Scientist: The target is a bacterial acylphosphatase, with this sequence: MGIKQYHLLISGRVQGVGYRASAWEKAQKLGIHGWVKNLPDGRVEMVIAGEQVTLEHMISWAEQGPQFADVSHIDISEQSATGTQSEFQIR

The starting binder is a nanobody (VHH), with this sequence: ELQLVESGGGLVQAGGSLTVSCAASGFRISMRAVGWSRQAPGKERELVAAIGLFGNTDYADTVKGRFTISRDNAKNTLYLQMNSLKPEDTAMYYCAASNFTIILGDEDKYAYWGQGTQVTVSG

Structure prediction before any mutation:
Amino acid sequence: MGIKQYHLLISGRVQGVGYRASAWEKAQKLGIHGWVKNLPDGRVEMVIAGEQVTLEHMISWAEQGPQFADVSHIDISEQSATGTQSEFQIR
Amino acid sequence: ELQLVESGGGLVQAGGSLTVSCAASGFRISMRAVGWSRQAPGKERELVAAIGLFGNTDYADTVKGRFTISRDNAKNTLYLQMNSLKPEDTAMYYCAASNFTIILGDEDKYAYWGQGTQVTVSG
Repeated sequence: MGIKQYHLLISGRVQGVGYRASAWEKAQKLGIHGWVKNLPDGRVEMVIAGEQVTLEHMISWAEQGPQFADVSHIDISEQSATGTQSEFQIR
Repeated sequence: ELQLVESGGGLVQAGGSLTVSCAASGFRISMRAVGWSRQAPGKERELVAAIGLFGNTDYADTVKGRFTISRDNAKNTLYLQMNSLKPEDTAMYYCAASNFTIILGDEDKYAYWGQGTQVTVSG
């Protein structure tokens, strides 16, 4: 099982609801690398890298989001793993 | 533009087998939860099989052990292999795609639908 990497674009009521902070907390608990940021169009953009099983948990969380989020759609694509060692960042 | 086109339906005798196919365009079938629903005359649509981003599957109890969902990512095509068919399986079979990737859910999670392919089981 190698390192996998995914790019997520998360749509819905997902800004101003603690999404990025909650994503950071979840990523820390799971040992996931990557980053999350708000986009000017109201979406949240996230990159996650790690073992496949761990990323399944993160994506499942991302589809729900924190309590006050209302996720309506996720666009996901696989990326080549970059080999990053940095901790998950809020950008 | 997302499109789903089903094919492979037809008439089959009870106890027989049939595979239906769904060609997807406008998205990668490997990057969404996708599934098959069916609707018999006078009944509500029923999600019978679904498969998620990482190959997780779910089946309706009425088809478990008889139906197998699969996909060919290179052909961007979803399949439903139906074995041990019964007259009760007679329905229009629809391919569906979700706004979500892992959560398979019920009918309400699926936003994109094909026009369907008819399967008729005589017996």

Which part of the target are we looking at?

Colleague: A patch where helix lies beside strands. The target's helical side offers Gln52, Glu56, Ile59, Ser60, Glu63 and Gln64, the strands offer Tyr6 and the stretch from Ser72 to Glu78, and Val71 sits in a loop. Numbering runs sequentially along each chain and follows no antibody scheme. Every structure and outcome here is a computed prediction, with no experimental measurement behind it.

Scientist: The start is our working design. What does Met31→Gly do in its CDR1?

Colleague: Predicted affinity falls. Glycine removes a long hydrophobic side chain and loosens the backbone. However, neither the start nor the variant has a reliable placement on the target, so I can't point to a lost contact.

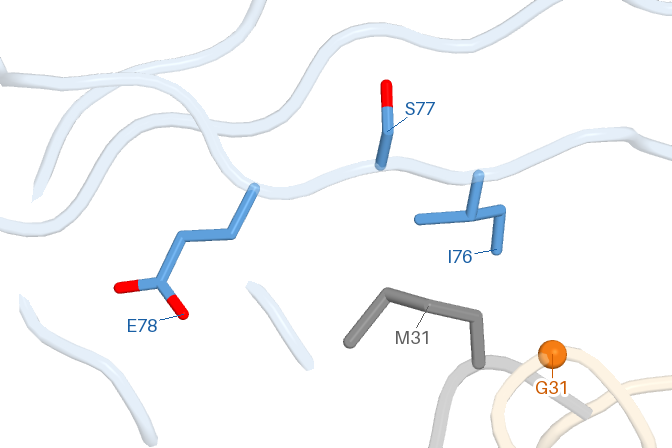
Met31→Gly near target Ile76, Ser77 and Glu78, with the old side chain in gray, the new residue in orange and the target's residues in blue. Only one of the repeated predictions is pictured each time, with dashes for its possible hydrogen bonds; the discussion ignores those that don't recur across predictions.

Scientist: And Met31→Gln, which keeps roughly the same length?

Colleague: It underperforms in silico too. A polar amide replaces the greasy thioether, and the binding geometry remains uncertain. Met31 stays.

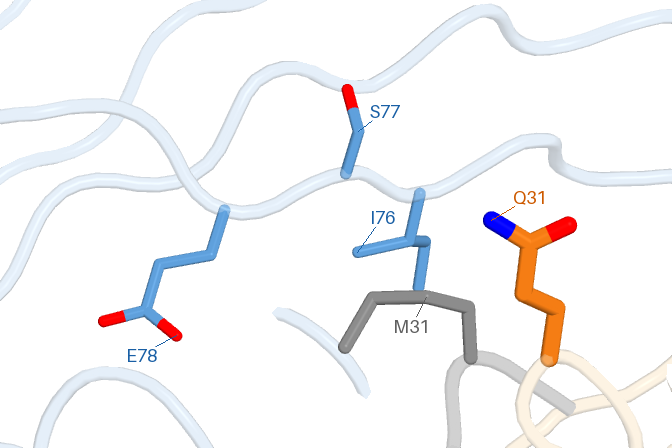
Met31→Gln, shown with target Ile76, Ser77 and Glu78.

Scientist: What about Thr101→Tyr in CDR3?

Colleague: That substitution is predicted to be damaging. Tyrosine keeps a hydroxyl but carries it on a large aromatic ring. With no dependable complex before or after, I can't say whether bulk is the problem.

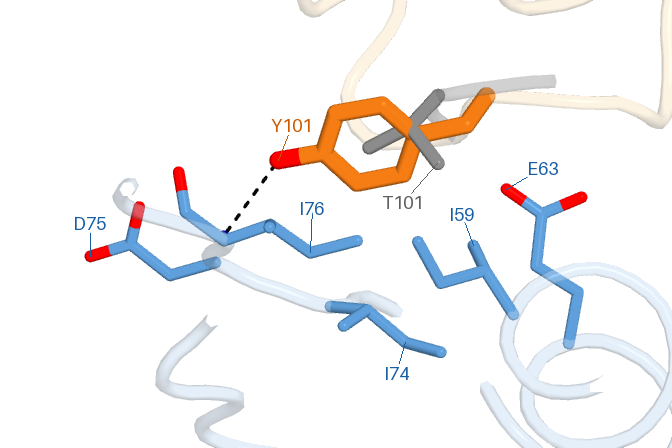
Thr101→Tyr among target Ile59, Glu63, Ile74, Asp75 and Ile76.

Scientist: How does Asn99→Ile fare in the same loop?

Colleague: By the model, it is less likely to bind. Isoleucine has none of asparagine's side-chain hydrogen-bonding ability, and the added hydrophobic surface doesn't settle the nanobody onto the target.

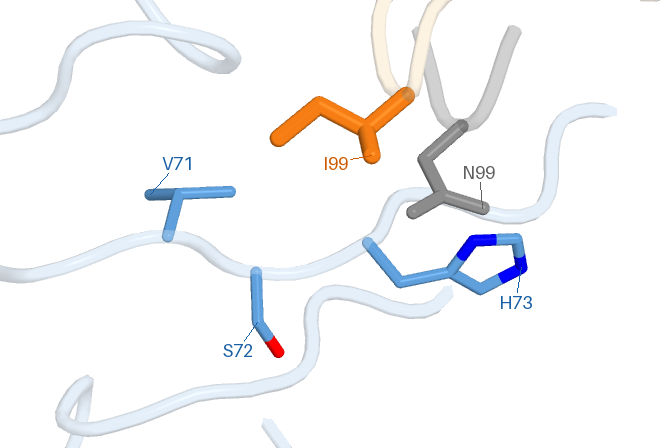
Asn99→Ile beside target Val71, Ser72 and His73.

Scientist: Back in CDR1, what happens with Met31→Trp?

Colleague: It underperforms the working design in silico. The indole offers a broad surface for packing but is much less adaptable in shape than methionine, and no clear binding mode emerges.

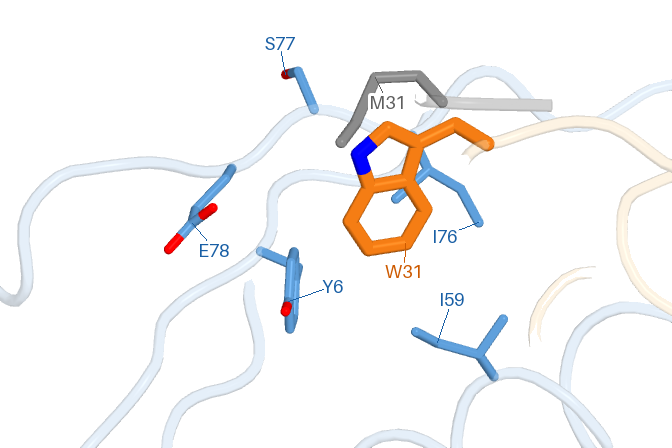
Met31→Trp with target Tyr6, Ile59, Ile76, Ser77 and Glu78.

Scientist: Suppose the step is Phe100→Val, in CDR3.

Colleague: Predicted affinity drops. Valine is still hydrophobic, but it lacks the reach and flat face of the ring. That may matter, although the placement is too uncertain to show it.

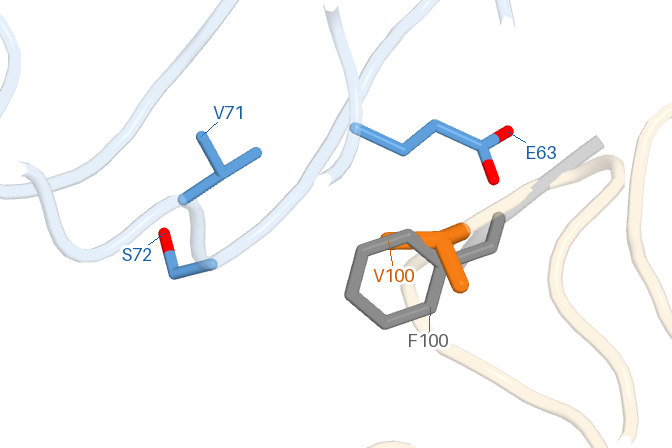
Phe100→Val near target Glu63, Val71 and Ser72.

Scientist: What does Met31→Phe give?

Colleague: A variant the model considers less likely to bind, again without a trustworthy complex. Tiny, polar and aromatic replacements all trail methionine, which suggests that this CDR1 position prefers a nonaromatic hydrophobic chain.

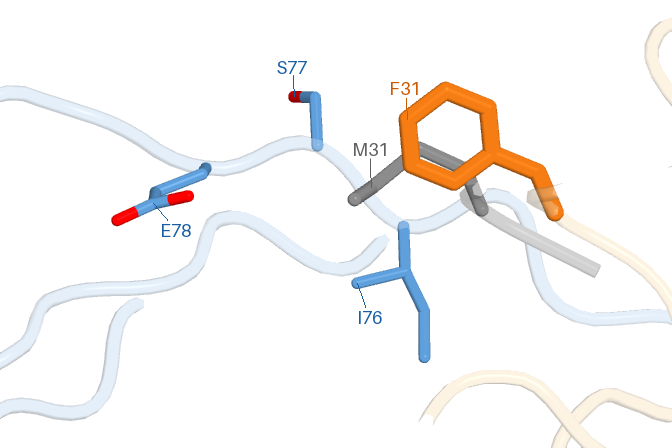
Met31→Phe alongside target Ile76, Ser77 and Glu78.

Scientist: And a positive charge in CDR3, with Thr101→Arg?

Colleague: It is predicted to be damaging. Arginine could in principle pair with the site's acidic residues, but the nanobody still finds no definite orientation.

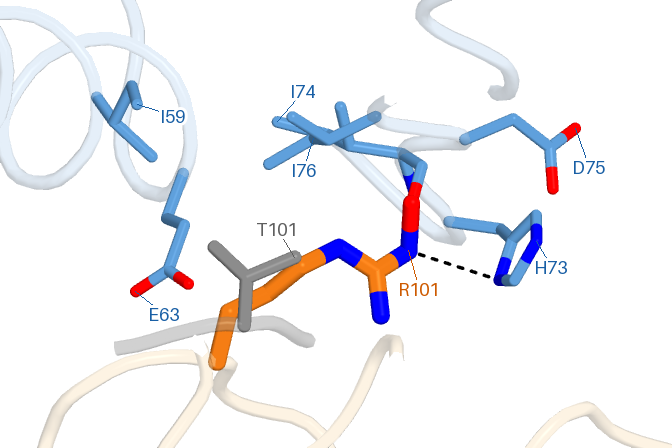
Thr101→Arg with target Ile59, Glu63 and the stretch from His73 to Ile76.

Scientist: In CDR2, how does Phe54→Tyr compare?

Colleague: Predicted affinity falls. The only addition is a hydroxyl, which needs room and a hydrogen-bond partner if buried. There are no reliable contacts to tell us whether either is lacking.

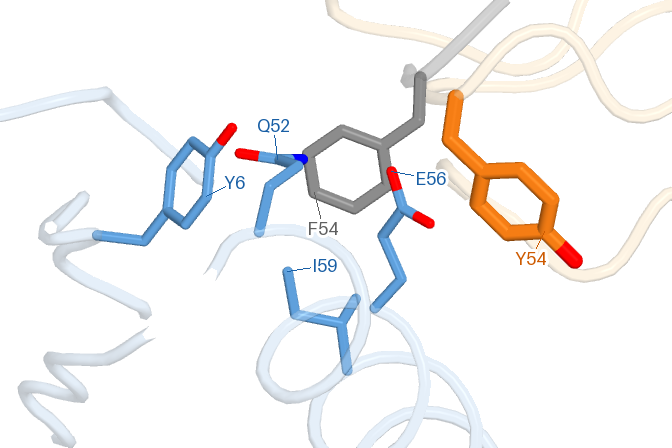
Phe54→Tyr among target Tyr6, Gln52, Glu56 and Ile59.

Scientist: What about enlarging the CDR3 ring, with Phe100→Trp?

Colleague: That underperforms in silico, and the complex stays unresolved. Since both valine and tryptophan trail phenylalanine, I infer that size or shape matters here. The start remains the working design.

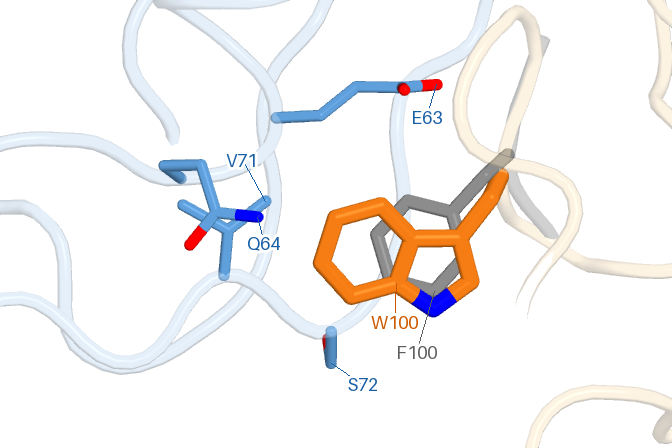
Phe100→Trp near target Glu63, Gln64, Val71 and Ser72.

Scientist: What does Thr101→Pro do?

Colleague: Predicted affinity rises sharply, and this becomes the working design. Where the threonine version has no reliable placement, the nanobody now docks with Pro101 against target Ile59, Glu63, Ile74 and Ile76, spanning helix and strand.

Proline's compact nonpolar ring plausibly suits those isoleucines better than threonine's hydroxyl or the long chains of tyrosine and arginine. It also restricts the backbone, which may hold CDR3 in a shape that fits. The substitution changes both properties at once, so I can't separate them.

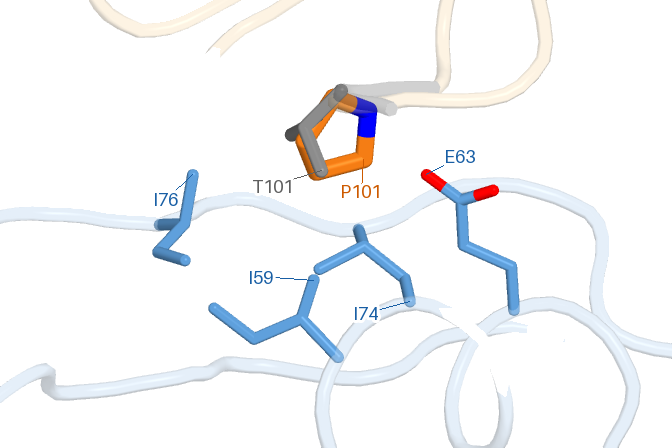
Thr101→Pro with target Ile59, Glu63, Ile74 and Ile76.

Scientist: With Pro101 carried forward, how does Asn99→Met fare?

Colleague: It is predicted to be damaging. Asn99 hydrogen-bonds to the backbone of target Ser72 and to His73, rests against His73, and makes a backbone-to-backbone hydrogen bond with Ile74. With methionine, the nanobody sits differently, and residue 99 instead makes a backbone hydrogen bond to target Ser60. The small amide probably helps align CDR3 along the strand, a job that neither methionine nor the earlier isoleucine can do. Asn99 stays.

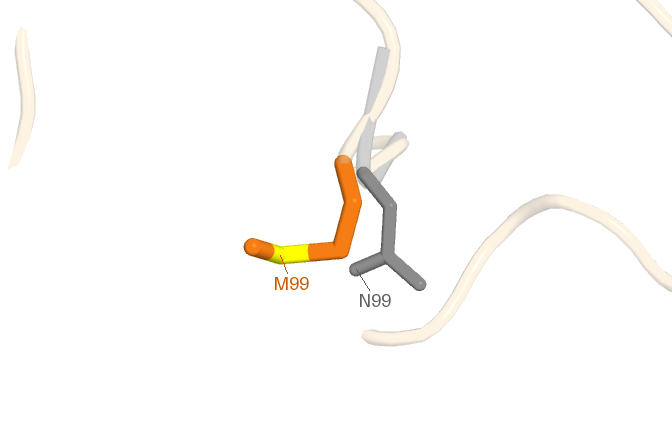
Asn99→Met, with the old binder superimposed on the variant's pose and no target residue close enough to draw.

Scientist: What about a neighboring proline, Ile102→Pro?

Colleague: By the model, that is far less likely to bind. Ile102 lies against target Ile59, Ser60 and Glu63, and its backbone hydrogen-bonds to Glu63. With proline there, no dependable complex remains. Proline has no backbone NH to donate and may bend the loop unfavorably, so it could disrupt both the bond and the packing.

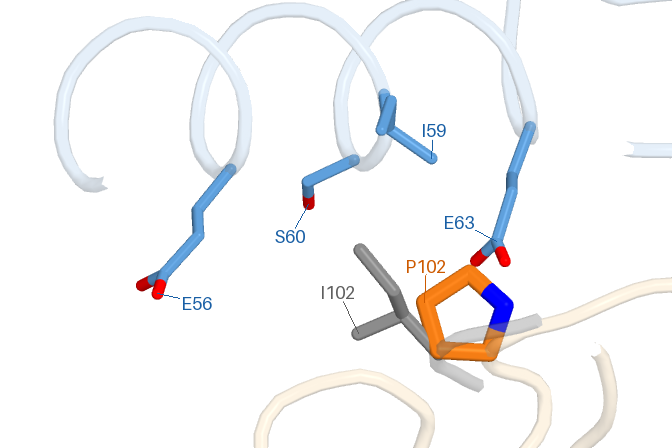
Ile102→Pro overlaid on the working design's pose, with target Glu56, Ile59, Ser60 and Glu63.

Scientist: Over in CDR2, what comes of Asn56→Arg?

Colleague: It is predicted to be advantageous and joins the working design. The binder's Asn56 has no consistent contact with the target, whereas Arg56 just grazes the target's Glu56, which happens to share its number. A longer, positive side chain near a carboxylate suggests electrostatic attraction, though so light a contact explains the gain only in part.

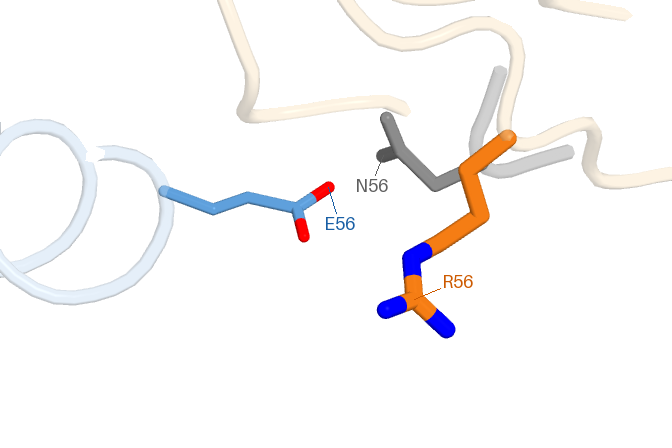
The binder's Asn56→Arg, shown with the target's Glu56.

Scientist: On that background, what does Met31→Leu do?

Colleague: It is tolerated, with predicted affinity about level. Met31 touches target Ile76 and Ser77, while leucine keeps only Ile76. Hydrophobic contact with that isoleucine may be what counts, consistent with the earlier preference for a greasy, nonaromatic chain. With no clear gain, the working design keeps methionine.

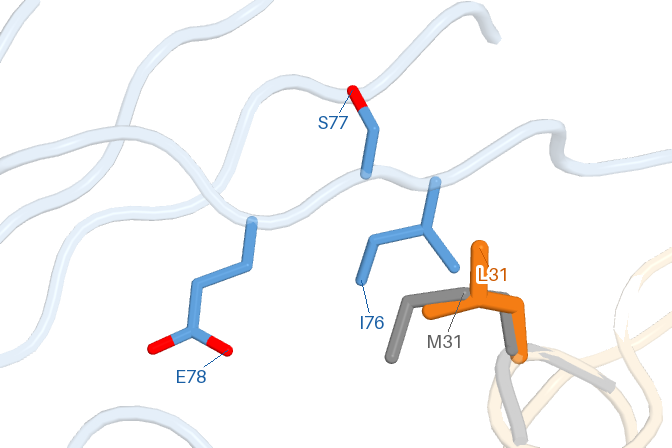
Met31→Leu beside target Ile76, Ser77 and Glu78.

Scientist: And Phe54→Asn in CDR2?

Colleague: Predicted affinity falls steeply. Phe54 nestles among target Tyr6, Gln52, Glu56 and Ile59, and the asparagine variant can't be placed with confidence. A phenyl ring can cover aromatic and aliphatic surfaces, including the carbon stems of polar residues. A short amide presumably leaves much of that patch bare.

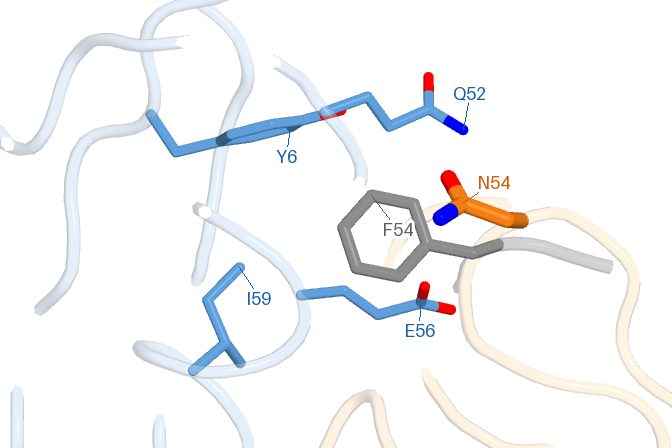
Phe54→Asn overlaid on the working design's pose, with target Tyr6, Gln52, Glu56 and Ile59.

Scientist: How does an isomer swap, Ile102→Leu, turn out?

Colleague: It outperforms the working design in silico and is carried forward. Leucine meets the same target residues, Ile59, Ser60 and Glu63, and keeps the backbone hydrogen bond to Glu63, so the contacts alone don't explain the gain. Moving the branch one carbon away from the backbone might let it lie more comfortably on the helix.

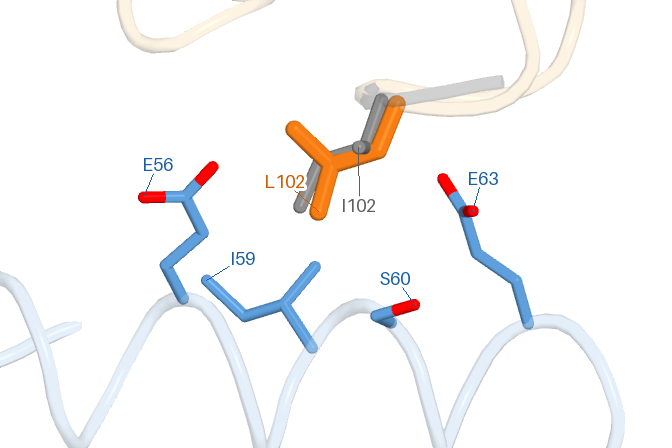
Ile102→Leu near target Glu56, Ile59, Ser60 and Glu63.

Scientist: What if the step is Pro101→Arg?

Colleague: That is predicted to be severely damaging. Proline's packing against target Ile59, Glu63, Ile74 and Ile76 gives way to an uncertain placement of the whole nanobody. Even with Glu63 nearby, a long charged chain seems a poor match for this largely hydrophobic spot, and the loop loses its backbone restraint. Pro101 stays.

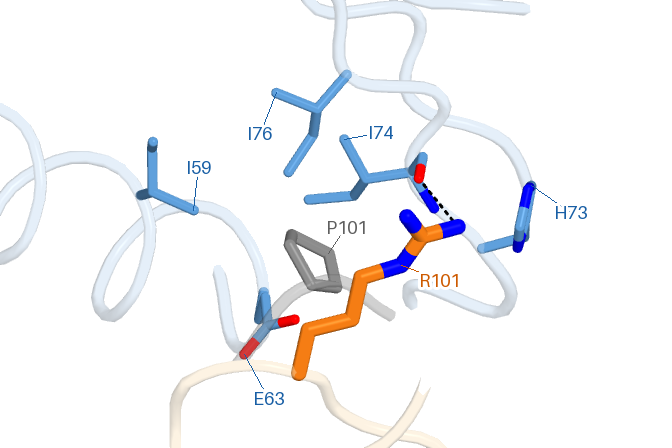
Pro101→Arg among target Ile59, Glu63, His73, Ile74 and Ile76.

Scientist: What does Phe54→Val do?

Colleague: It underperforms in silico, so Phe54 is retained. Valine still touches target Glu56 but loses Tyr6, Gln52 and Ile59. Over in CDR3, Leu102 also loses its packing against target Glu63, hinting that the ring helps seat the wider interface. Together with the asparagine and tyrosine results, this suggests a need for a full ring with a nonpolar tip.

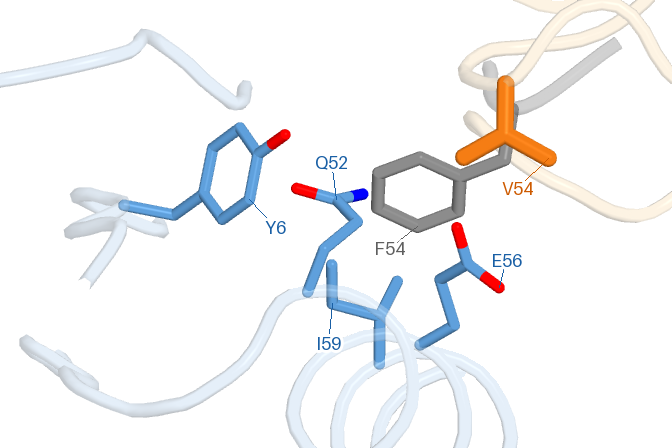
Phe54→Val with target Tyr6, Gln52, Glu56 and Ile59.

Scientist: Which design comes out best overall?

Colleague: The one carrying Asn56→Arg/Thr101→Pro/Ile102→Leu. By the model, it is far more likely to bind than the start, and its interface is confidently predicted. Its sequence is: ELQLVESGGGLVQAGGSLTVSCAASGFRISMRAVGWSRQAPGKERELVAAIGLFGRTDYADTVKGRFTISRDNAKNTLYLQMNSLKPEDTAMYYCAASNFPLILGDEDKYAYWGQGTQVTVSG

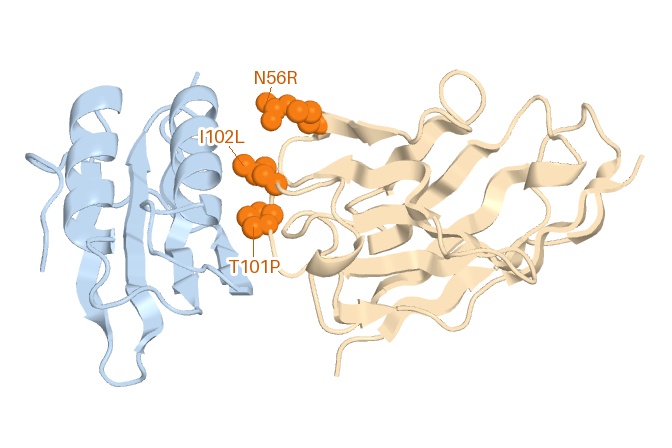
The whole final complex, with the target in pale blue, the binder in pale orange and the side chains that differ from the start as orange spheres.

Scientist: So what does this target want from a binder?

Colleague: The predictions favor a CDR3 that engages strand and helix together. On the strand side, that means a small amide at binder position 99, hydrogen-bonding along target Ser72 to Ile74, and phenylalanine at 100, against target Glu63, Val71, Ser72 and His73. Proline at 101 covers the target's isoleucine cluster. On the helix side, leucine is preferred at 102, and both it and binder Ile103 pack against target Glu63 and hydrogen-bond to it through their backbones. Ile103 is never varied, so its side-chain preference is unknown.

In CDR2, they favor phenylalanine at 54, reaching target Tyr6 and Ile59, and arginine at 56, which forms a salt bridge with target Glu56 in the final model. In CDR1, either methionine or leucine at 31 serves against target Ile76.

Scientist: And what should a designer avoid?

Colleague: The largest predicted losses come from asparagine at binder position 54, arginine in place of Pro101, and proline at 102. Valine at 54 and methionine at 99 also lower predicted affinity. So do glycine, glutamine or aromatics at 31, tyrosine at 54 or 101, isoleucine at 99, and valine or tryptophan at 100, though those comparisons lack a reliable complex. Overall, the predictions favor closely sized hydrophobic side chains at the center, intact backbone hydrogen bonds on either side, and a positive charge within reach of target Glu56.